# Shaping a minibinder against 7,8-dihydroneopterin aldolase

A loop proline flanked by two lysines marks this site on the target, 7,8-dihydroneopterin aldolase from a Patescibacteria bacterium. The binder is an 85-residue helical miniprotein. All structures and outcomes here come from computation, not from laboratory measurement.

Target: MTKIMMSQDIKLTKIFIKDLTLDCKIGVTEIERREKQPVLINIILWANVKLAGKTDDIEQTVNYEDVYLQIIKFAEKNSFHLLERLAEEIAKICLTKQVVEKVEVRVEKPKALKLAASAGVEIIRTKK

Starting binder: HHHPNETPEERARRRRRELIERYYNANLAWYARFMRIVIRNIEARARRGGGGAAEELEILFPSLGRSIRKYVELEEEYREALASV

Computed backbone of the complex, before any changes:
Amino acid sequence: MTKIMMSQDIKLTKIFIKDLTLDCKIGVTEIERREKQPVLINIILWANVKLAGKTDDIEQTVNYEDVYLQIIKFAEKNSFHLLERLAEEIAKICLTKQVVEKVEVRVEKPKALKLAASAGVEIIRTKK
Amino acid sequence: HHHPNETPEERARRRRRELIERYYNANLAWYARFMRIVIRNIEARARRGGGGAAEELEILFPSLGRSIRKYVELEEEYREALASV
């Protein structure tokens, strides 16, 4: 009897948080450890905002300004070797929001001369 | 891409110049786009107001300044790199 109720009850809303800018120390070279680099962040959230849609209550959805400031404050107190680490921490911040079930985080920084590969990462994480 | 009488040394120098141009042009374009994004974010927060907007602006203005300085530094580095080829 449980399979029918579980397969049809969850509706998630996709929320886009685009073009967040951040300056942080990221990388492994001596210059990268000393100087902040600009980082561009784009986030997609999948959230259960059913009550917010019915009541127009901002506390029952995601306050993206709060998410942005939390990311900024975290980055100001830390430095990173890897973009993956920064992306993981951003995902953790997003997943602390009760309504958020899944998050996709894309982080980009300026390209390095020796690398043919992209200077960016994109991760997808779900709430446990 | 037709360089019929190019010596191996001339080819190496040309390829090095091409790599330098590709690197600096890509990064200058990245910073230009990033600065446009920061400026747009500043305009949106200045127009909106409220408690969080002031805190965001205190972050965004210095970020713009750092990006401008970096852009100028990259232009200078680009000139020097080309001169060394």

Substitutions are always in the binder. Each mutant is built on, and compared with, the template: the best design so far.

## Tyrosine in place of Trp30, leucine in place of Glu56

Trp30, in helix 1, rests on target Pro38, Lys109 and Pro110. Glu56, in helix 2, touches target Tyr68 near the like-charged Glu65. Do a smaller ring and one less charge help?

Result: Predicted affinity is much lower. The mutant cannot be placed reliably, and neither substitution can be singled out.

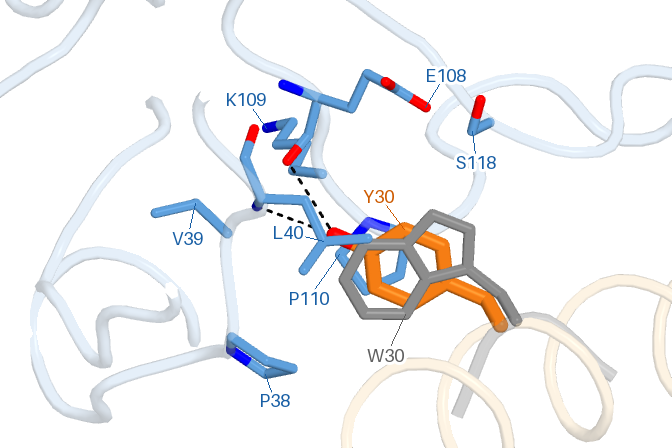
Tyrosine in place of Trp30 near target Pro38 and Pro110, with the old side chain gray, the new orange and the target blue. Each close-up shows one of several predicted models, with close polar atoms joined by dashes; the text follows the consensus of the predictions, so the two can differ.

## Threonine in place of Arg45

Arg45, in helix 1, makes no lasting target contact. Can shortening it matter?

Result: The mutant comes out ahead in the prediction and becomes the template. Thr45 makes no lasting contact either, so contacts do not explain the gain.

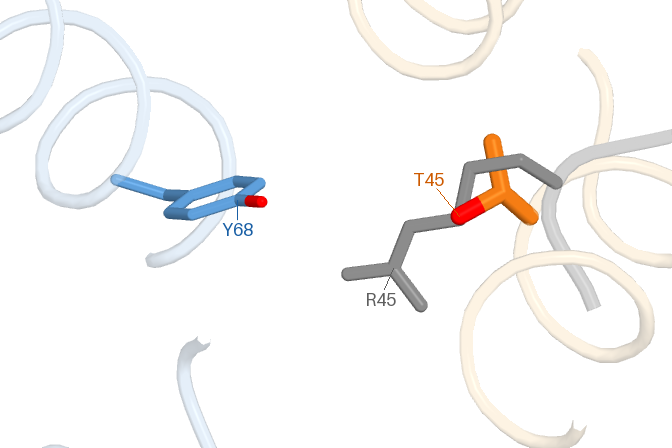
Threonine in place of Arg45, with target Tyr68.

## Serine in place of Gly52

The backbone of Gly52, in helix 2, hydrogen-bonds to target Glu65. What does a small side chain add?

Result: Predicted affinity is about unchanged, and the template stays. Ser52 only grazes target Glu65 and Leu69, while binder Arg48 now meets Glu65.

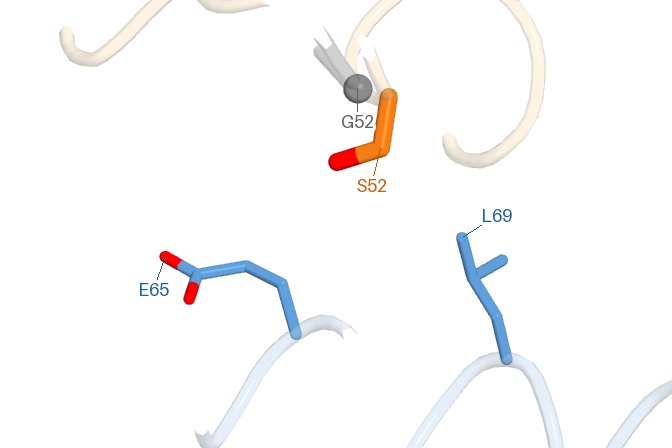
Serine in place of Gly52, with target Glu65 and Leu69.

## Tryptophan in place of Ile59, tyrosine in place of Ser63

In helix 2, Ile59 lies against target Ile72, and Ser63 hydrogen-bonds to target Asp23. How do large rings fare here?

Result: The pair is strongly disfavored by the calculation. No dependable binding arrangement emerges, perhaps because one or both rings crowd the interface.

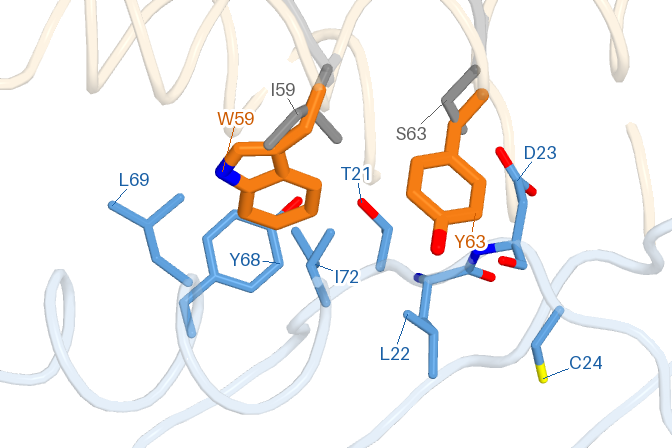
Tryptophan in place of Ile59 and tyrosine in place of Ser63, overlaid on the earlier pose near target Ile72 and Asp23.

## Histidine in place of Phe34, aspartate in place of Asn41

In helix 1, Phe34 covers target Thr21 and Pro38, and Asn41 hydrogen-bonds to the backbone of target Asp19. Does greater polarity suit them?

Result: The mutant falls far behind in the prediction, its placement uncertain. Histidine is less hydrophobic, and aspartate brings negative charge toward an acid; either could be responsible.

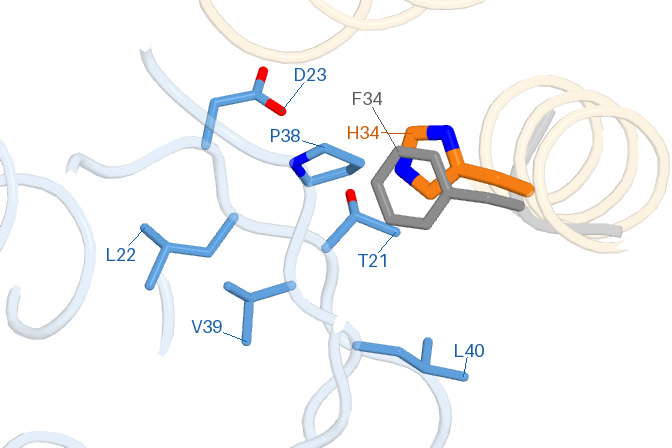
Histidine in place of Phe34, overlaid on the earlier pose near target Thr21 and Pro38.

## Phenylalanine in place of Trp30, leucine in place of Glu56 and Arg66

Trp30 meets target Pro38, Lys109 and Pro110, and Glu56 meets target Glu65, Tyr68 and Leu69. Arg66, in helix 2, forms a salt bridge with target Asp23 near the like-charged Lys36. What does a more hydrophobic face do?

Result: The calculation rates it about even, so the template stands. Phe30 adds target Glu108 to its contacts, and binder Arg33 pairs with that acid. Both leucines keep the old packing, but position 66 loses its salt bridge. Gains and losses may cancel.

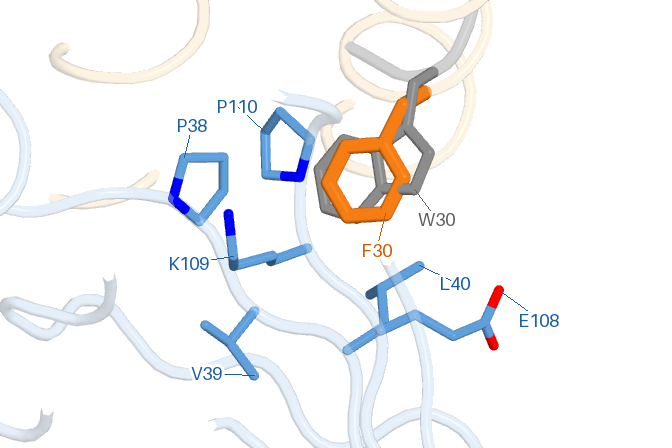
Phenylalanine in place of Trp30, with target Pro38, Glu108 and Pro110.

## Phenylalanine in place of Arg66

Arg66 sits between attraction to target Asp23 and repulsion from target Lys36. How does a neutral ring compare?

Result: Predicted affinity holds roughly level, and the template is kept. Phe66 spreads over target Asp23, Lys36 and Gln37, which may offset the lost salt bridge.

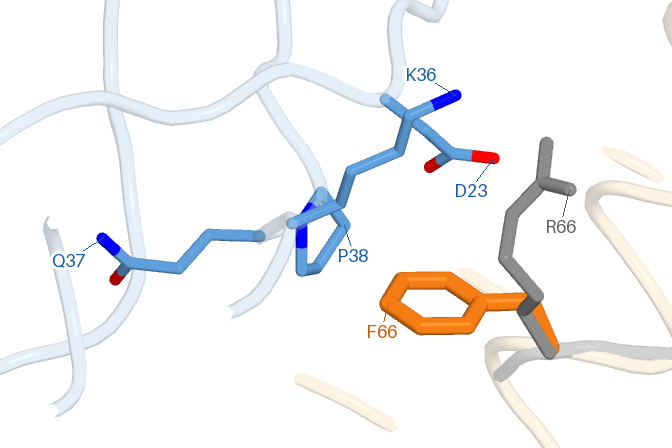
Phenylalanine in place of Arg66, with target Asp23, Lys36 and Gln37.

## Methionine in place of Tyr23, alanine in place of Glu55, tryptophan in place of Glu56

Tyr23, in helix 1, leans on target Ala112 and Leu113. Glu55 touches target Leu69, and Glu56 touches target Glu65, Tyr68 and Leu69. What happens when their bulk is redistributed?

Result: Predicted affinity is far lower. Trp56 reaches target Tyr68, Leu69 and Ile72, but Met23 merely brushes target Leu115 and Ala55 loses contact. The lost packing plausibly outweighs the new.

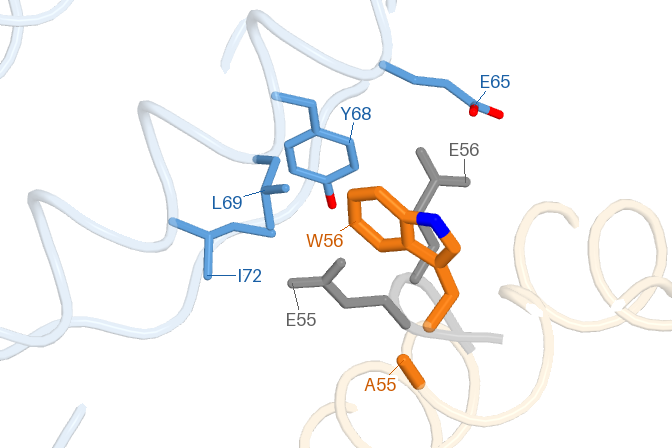
Tryptophan in place of Glu56 and alanine in place of Glu55, with target Tyr68, Leu69 and Ile72.

## Glycine in place of Ala26, phenylalanine in place of Trp30

Ala26 has no stable target contact; Trp30, a turn away, covers target Pro38, Lys109 and Pro110. What follows from shrinking both?

Result: The pair is favored by the calculation and carried forward. Phe30 again adds target Glu108, the salt bridge from binder Arg33 reappears, and binder Asn27 settles against target Pro110. The smaller ring may allow a closer fit, though Gly26, itself out of contact, could contribute.

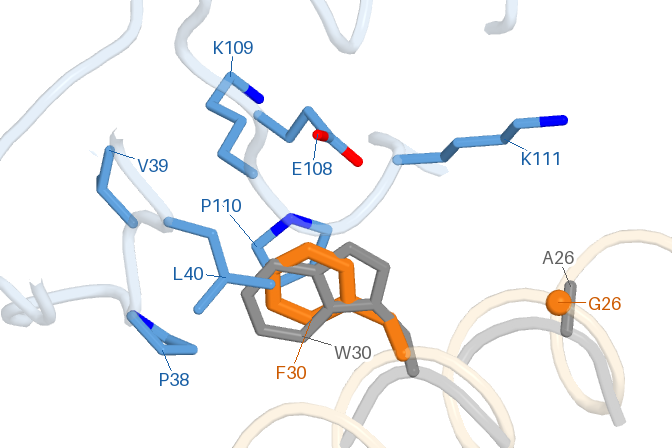
Phenylalanine in place of Trp30 and glycine in place of Ala26, with target Glu108, Pro110 and Lys111.

## Glutamine in place of Asn27

Asn27 nestles against target Pro110 and Lys111 and hydrogen-bonds to the lysine's backbone. Does the same amide on a longer arm serve?

Result: Predicted affinity is lower. Gln27 scarcely reaches either residue and lacks the hydrogen bond, suggesting that length matters here.

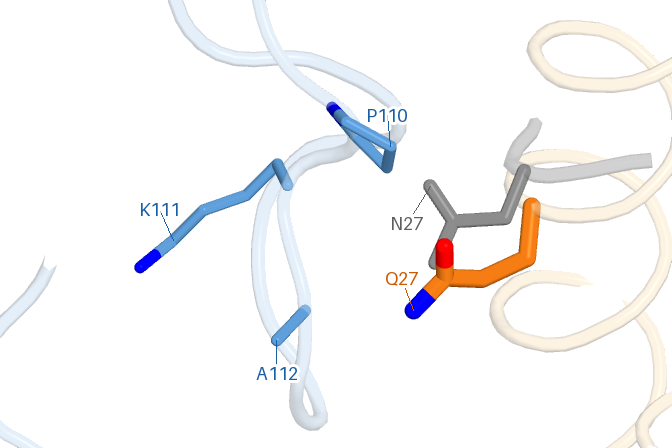
Glutamine in place of Asn27, with target Pro110 and Lys111.

## Serine in place of Tyr31, lysine in place of Leu60

Tyr31, in helix 1, contacts target Pro38 and Pro110. Leu60, in helix 2, skims target Thr21 and Tyr68. How do polar replacements fare?

Result: The calculation strongly disfavors them and finds no convincing complex. Aromatic rings pack well against prolines, so losing Tyr31 may hurt, as may the charge on Lys60.

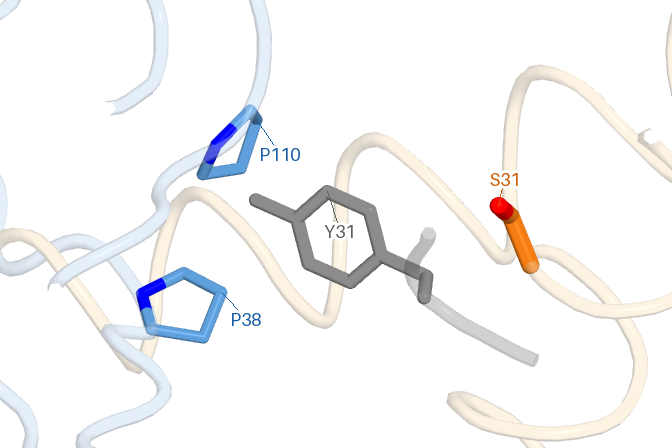
Serine in place of Tyr31, overlaid on the earlier pose near target Pro38 and Pro110.

## Valine in place of Tyr23, threonine in place of Phe34, lysine in place of Ile37

Along helix 1, Tyr23 meets target Ala112 and Leu113, Phe34 meets target Thr21 and Pro38, and Ile37 meets target Asp19 and Leu40. Can smaller side chains and a positive charge take over?

Result: This mutant comes out far behind in the prediction, without a trustworthy placement. Too much hydrophobic surface is probably lost at once.

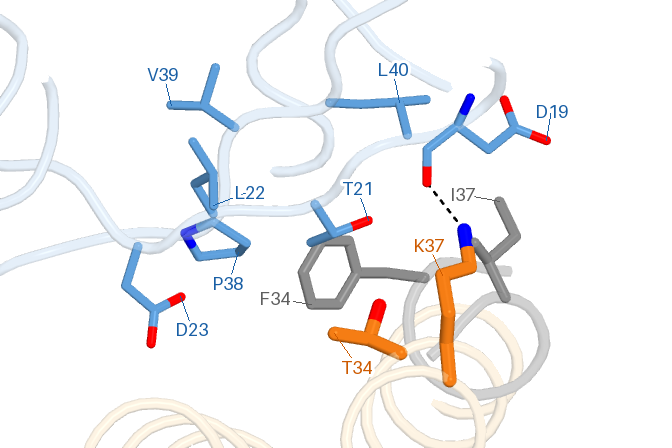
Threonine in place of Phe34 and lysine in place of Ile37, with target Asp19, Thr21, Pro38 and Leu40.

## Leucine in place of Glu56

Glu56 now touches target Tyr68, still close to target Glu65. What does removing the like charge do alone?

Result: Predicted affinity drops sharply, and the binder's position becomes uncertain. Leu56 was tolerated alongside Phe30 and Leu66 on an earlier template, so its effect seems to depend on context. The contacts offer no explanation.

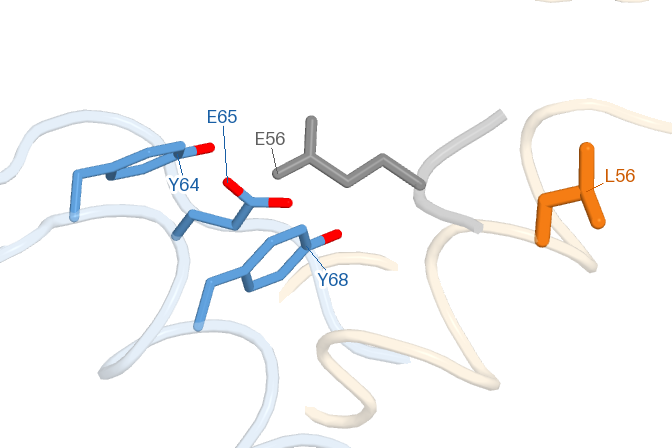
Leucine in place of Glu56, overlaid on the earlier pose near target Glu65 and Tyr68.

## Tyrosine in place of Phe30, leucine in place of Glu56, glycine in place of Ile68

Phe30 covers target Pro38 and Glu108 through Pro110, Glu56 touches target Tyr68, and binder Ile68 has no regular target partner. How does this combination fare?

Result: It is heavily disfavored by the calculation, with no reliable complex. Leu56 alone does likewise, so little is learned about Tyr30 or Gly68.

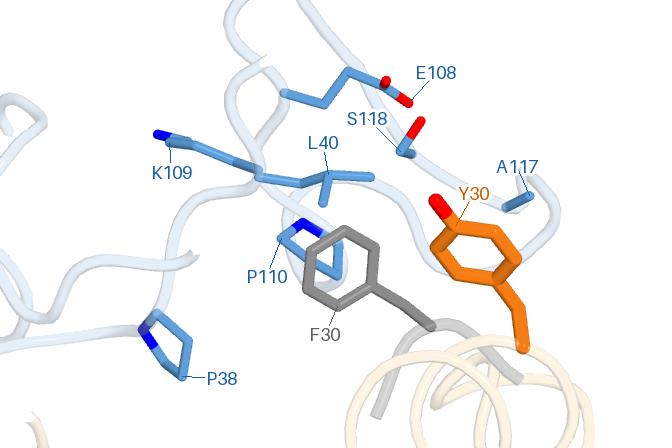
Tyrosine in place of Phe30, with target Pro38, Glu108 and Pro110.

## Alanine in place of Gly26, glutamine in place of Asn27, arginine in place of Phe61

Of these, only Asn27 steadily engages the target, at Pro110 and Lys111. Does glutamine behave differently in this company?

Result: The mutant comes out behind in the prediction. Ala26 and Arg61 stay out of contact. Gln27 makes the hydrogen bond to the target backbone this time but again lacks close packing, so that bond alone seems insufficient.

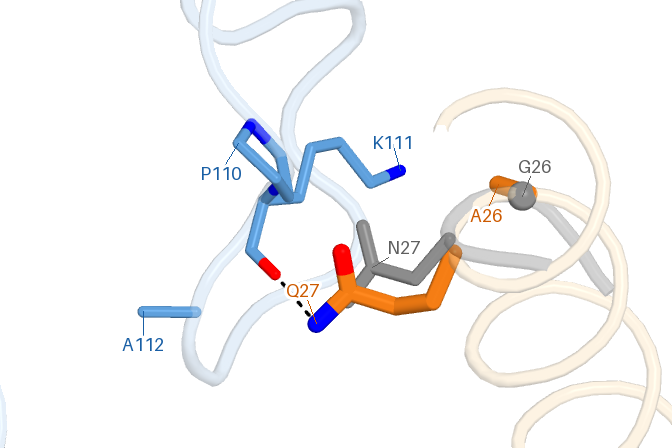
Glutamine in place of Asn27 and alanine in place of Gly26, with target Pro110 and Lys111.

## Leucine in place of Ile37

Ile37 lies against target Asp19 and Leu40. Does its branching matter?

Result: Predicted affinity is essentially the same, and Ile37 stays. Leu37 keeps the same partners, so similar hydrophobic bulk appears to suffice.

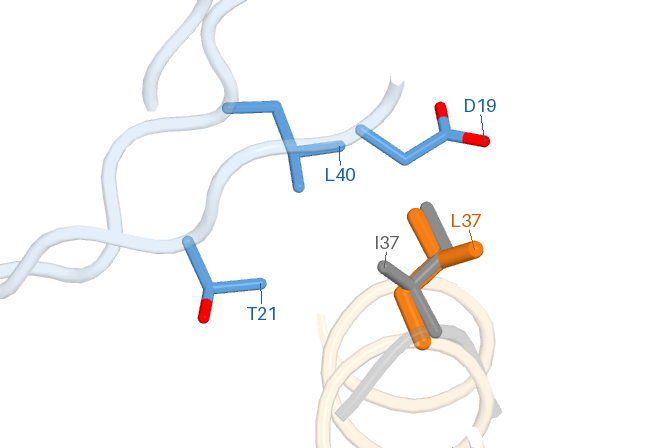
Leucine in place of Ile37, with target Asp19 and Leu40.

## Asparagine in place of Arg22, proline in place of Gly51, histidine in place of Gly52

Arg22 and Gly52 have no steady target partner in this template, and Gly51, in the loop between the helices, grazes target Glu65. What do these replacements bring?

Result: Predicted affinity is higher, and this becomes the template. His52 rests on target Glu65 and Leu69, Asn22 brushes target Lys111, and Pro51 makes no lasting contact. New packing or a stiffer loop could help, but no substitution is isolated.

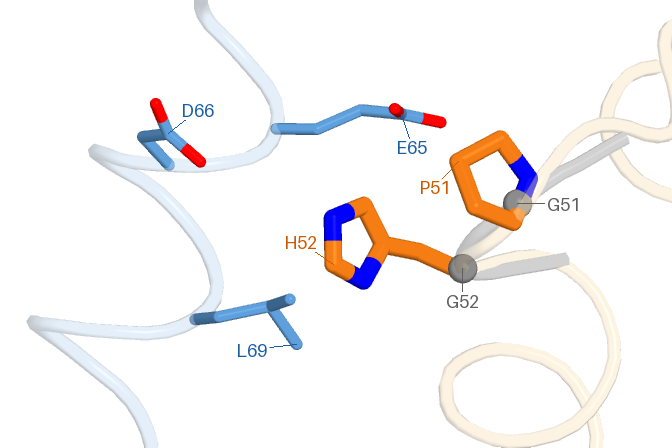
Histidine in place of Gly52 and proline in place of Gly51, with target Glu65 and Leu69.

## Isoleucine in place of Leu19, glutamate in place of Asn27, lysine in place of Arg66

Leu19 has no stable target contact, Asn27 bonds to the backbone of target Lys111, and Arg66 pairs with target Asp23. How are these related side chains received?

Result: The calculation puts the mutant far behind and cannot place it with confidence. Glutamate is as long as glutamine and cannot donate a hydrogen bond, making Glu27 a suspect, though unproven.

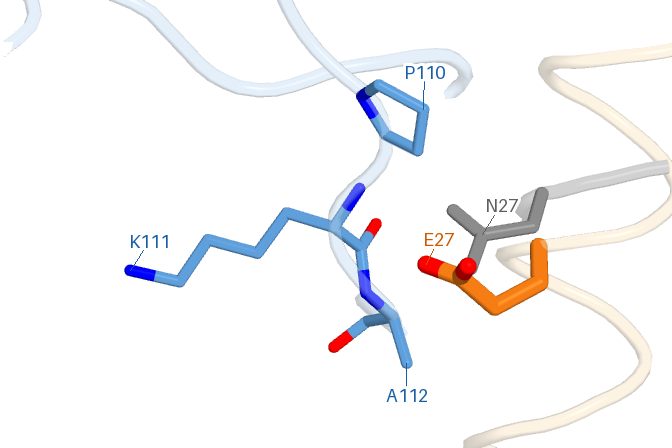
Glutamate in place of Asn27, with target Pro110 and Lys111.

## What this target wants

The best design carries Asn22, Gly26, Phe30, Thr45, Pro51 and His52. Its interface is confidently modelled, and it comes out far ahead of the start in the prediction.

Final binder: HHHPNETPEERARRRRRELIENYYNGNLAFYARFMRIVIRNIEATARRGGPHAAEELEILFPSLGRSIRKYVELEEEYREALASV

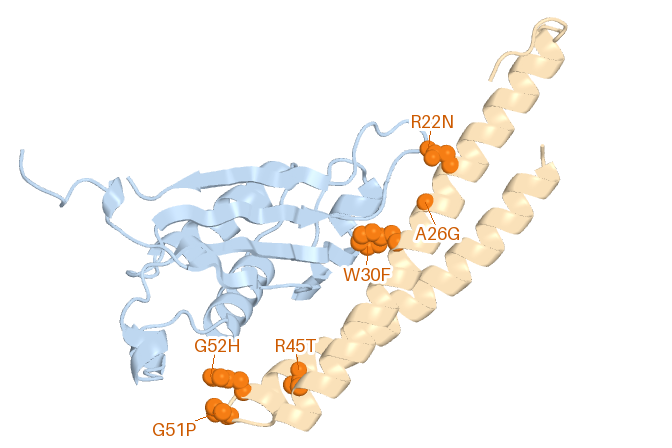
The final complex, with the target pale blue, the binder pale orange and the changed side chains as orange spheres.

On helix 1, the predictions favor aromatic rings: Phe30, Tyr31 and Phe34 around target Pro38 and Pro110, and Tyr23 on target Ala112 and Leu113. Much of that evidence comes from combined substitutions. Position 27 suits the short amide of asparagine, and position 37 takes isoleucine or leucine. Binder Arg33, Arg40 and Arg48 pair with target Glu108, Asp19 and Glu65, while binder Asn41 bonds to the backbone of target Asp19.

On helix 2, the favored design sets His52, Glu55 and Ile59 against the target helix bearing Leu69 and Ile72, with Ser63 bonding to target Asp23 and Lys70 pairing with target Glu35. Position 66 accepts arginine or phenylalanine.

The predictions argue against lengthening Asn27, trading the helix 1 rings for small or polar residues, enlarging positions 59 and 63 together, and replacing Glu56 with leucine merely because it sits near another acid.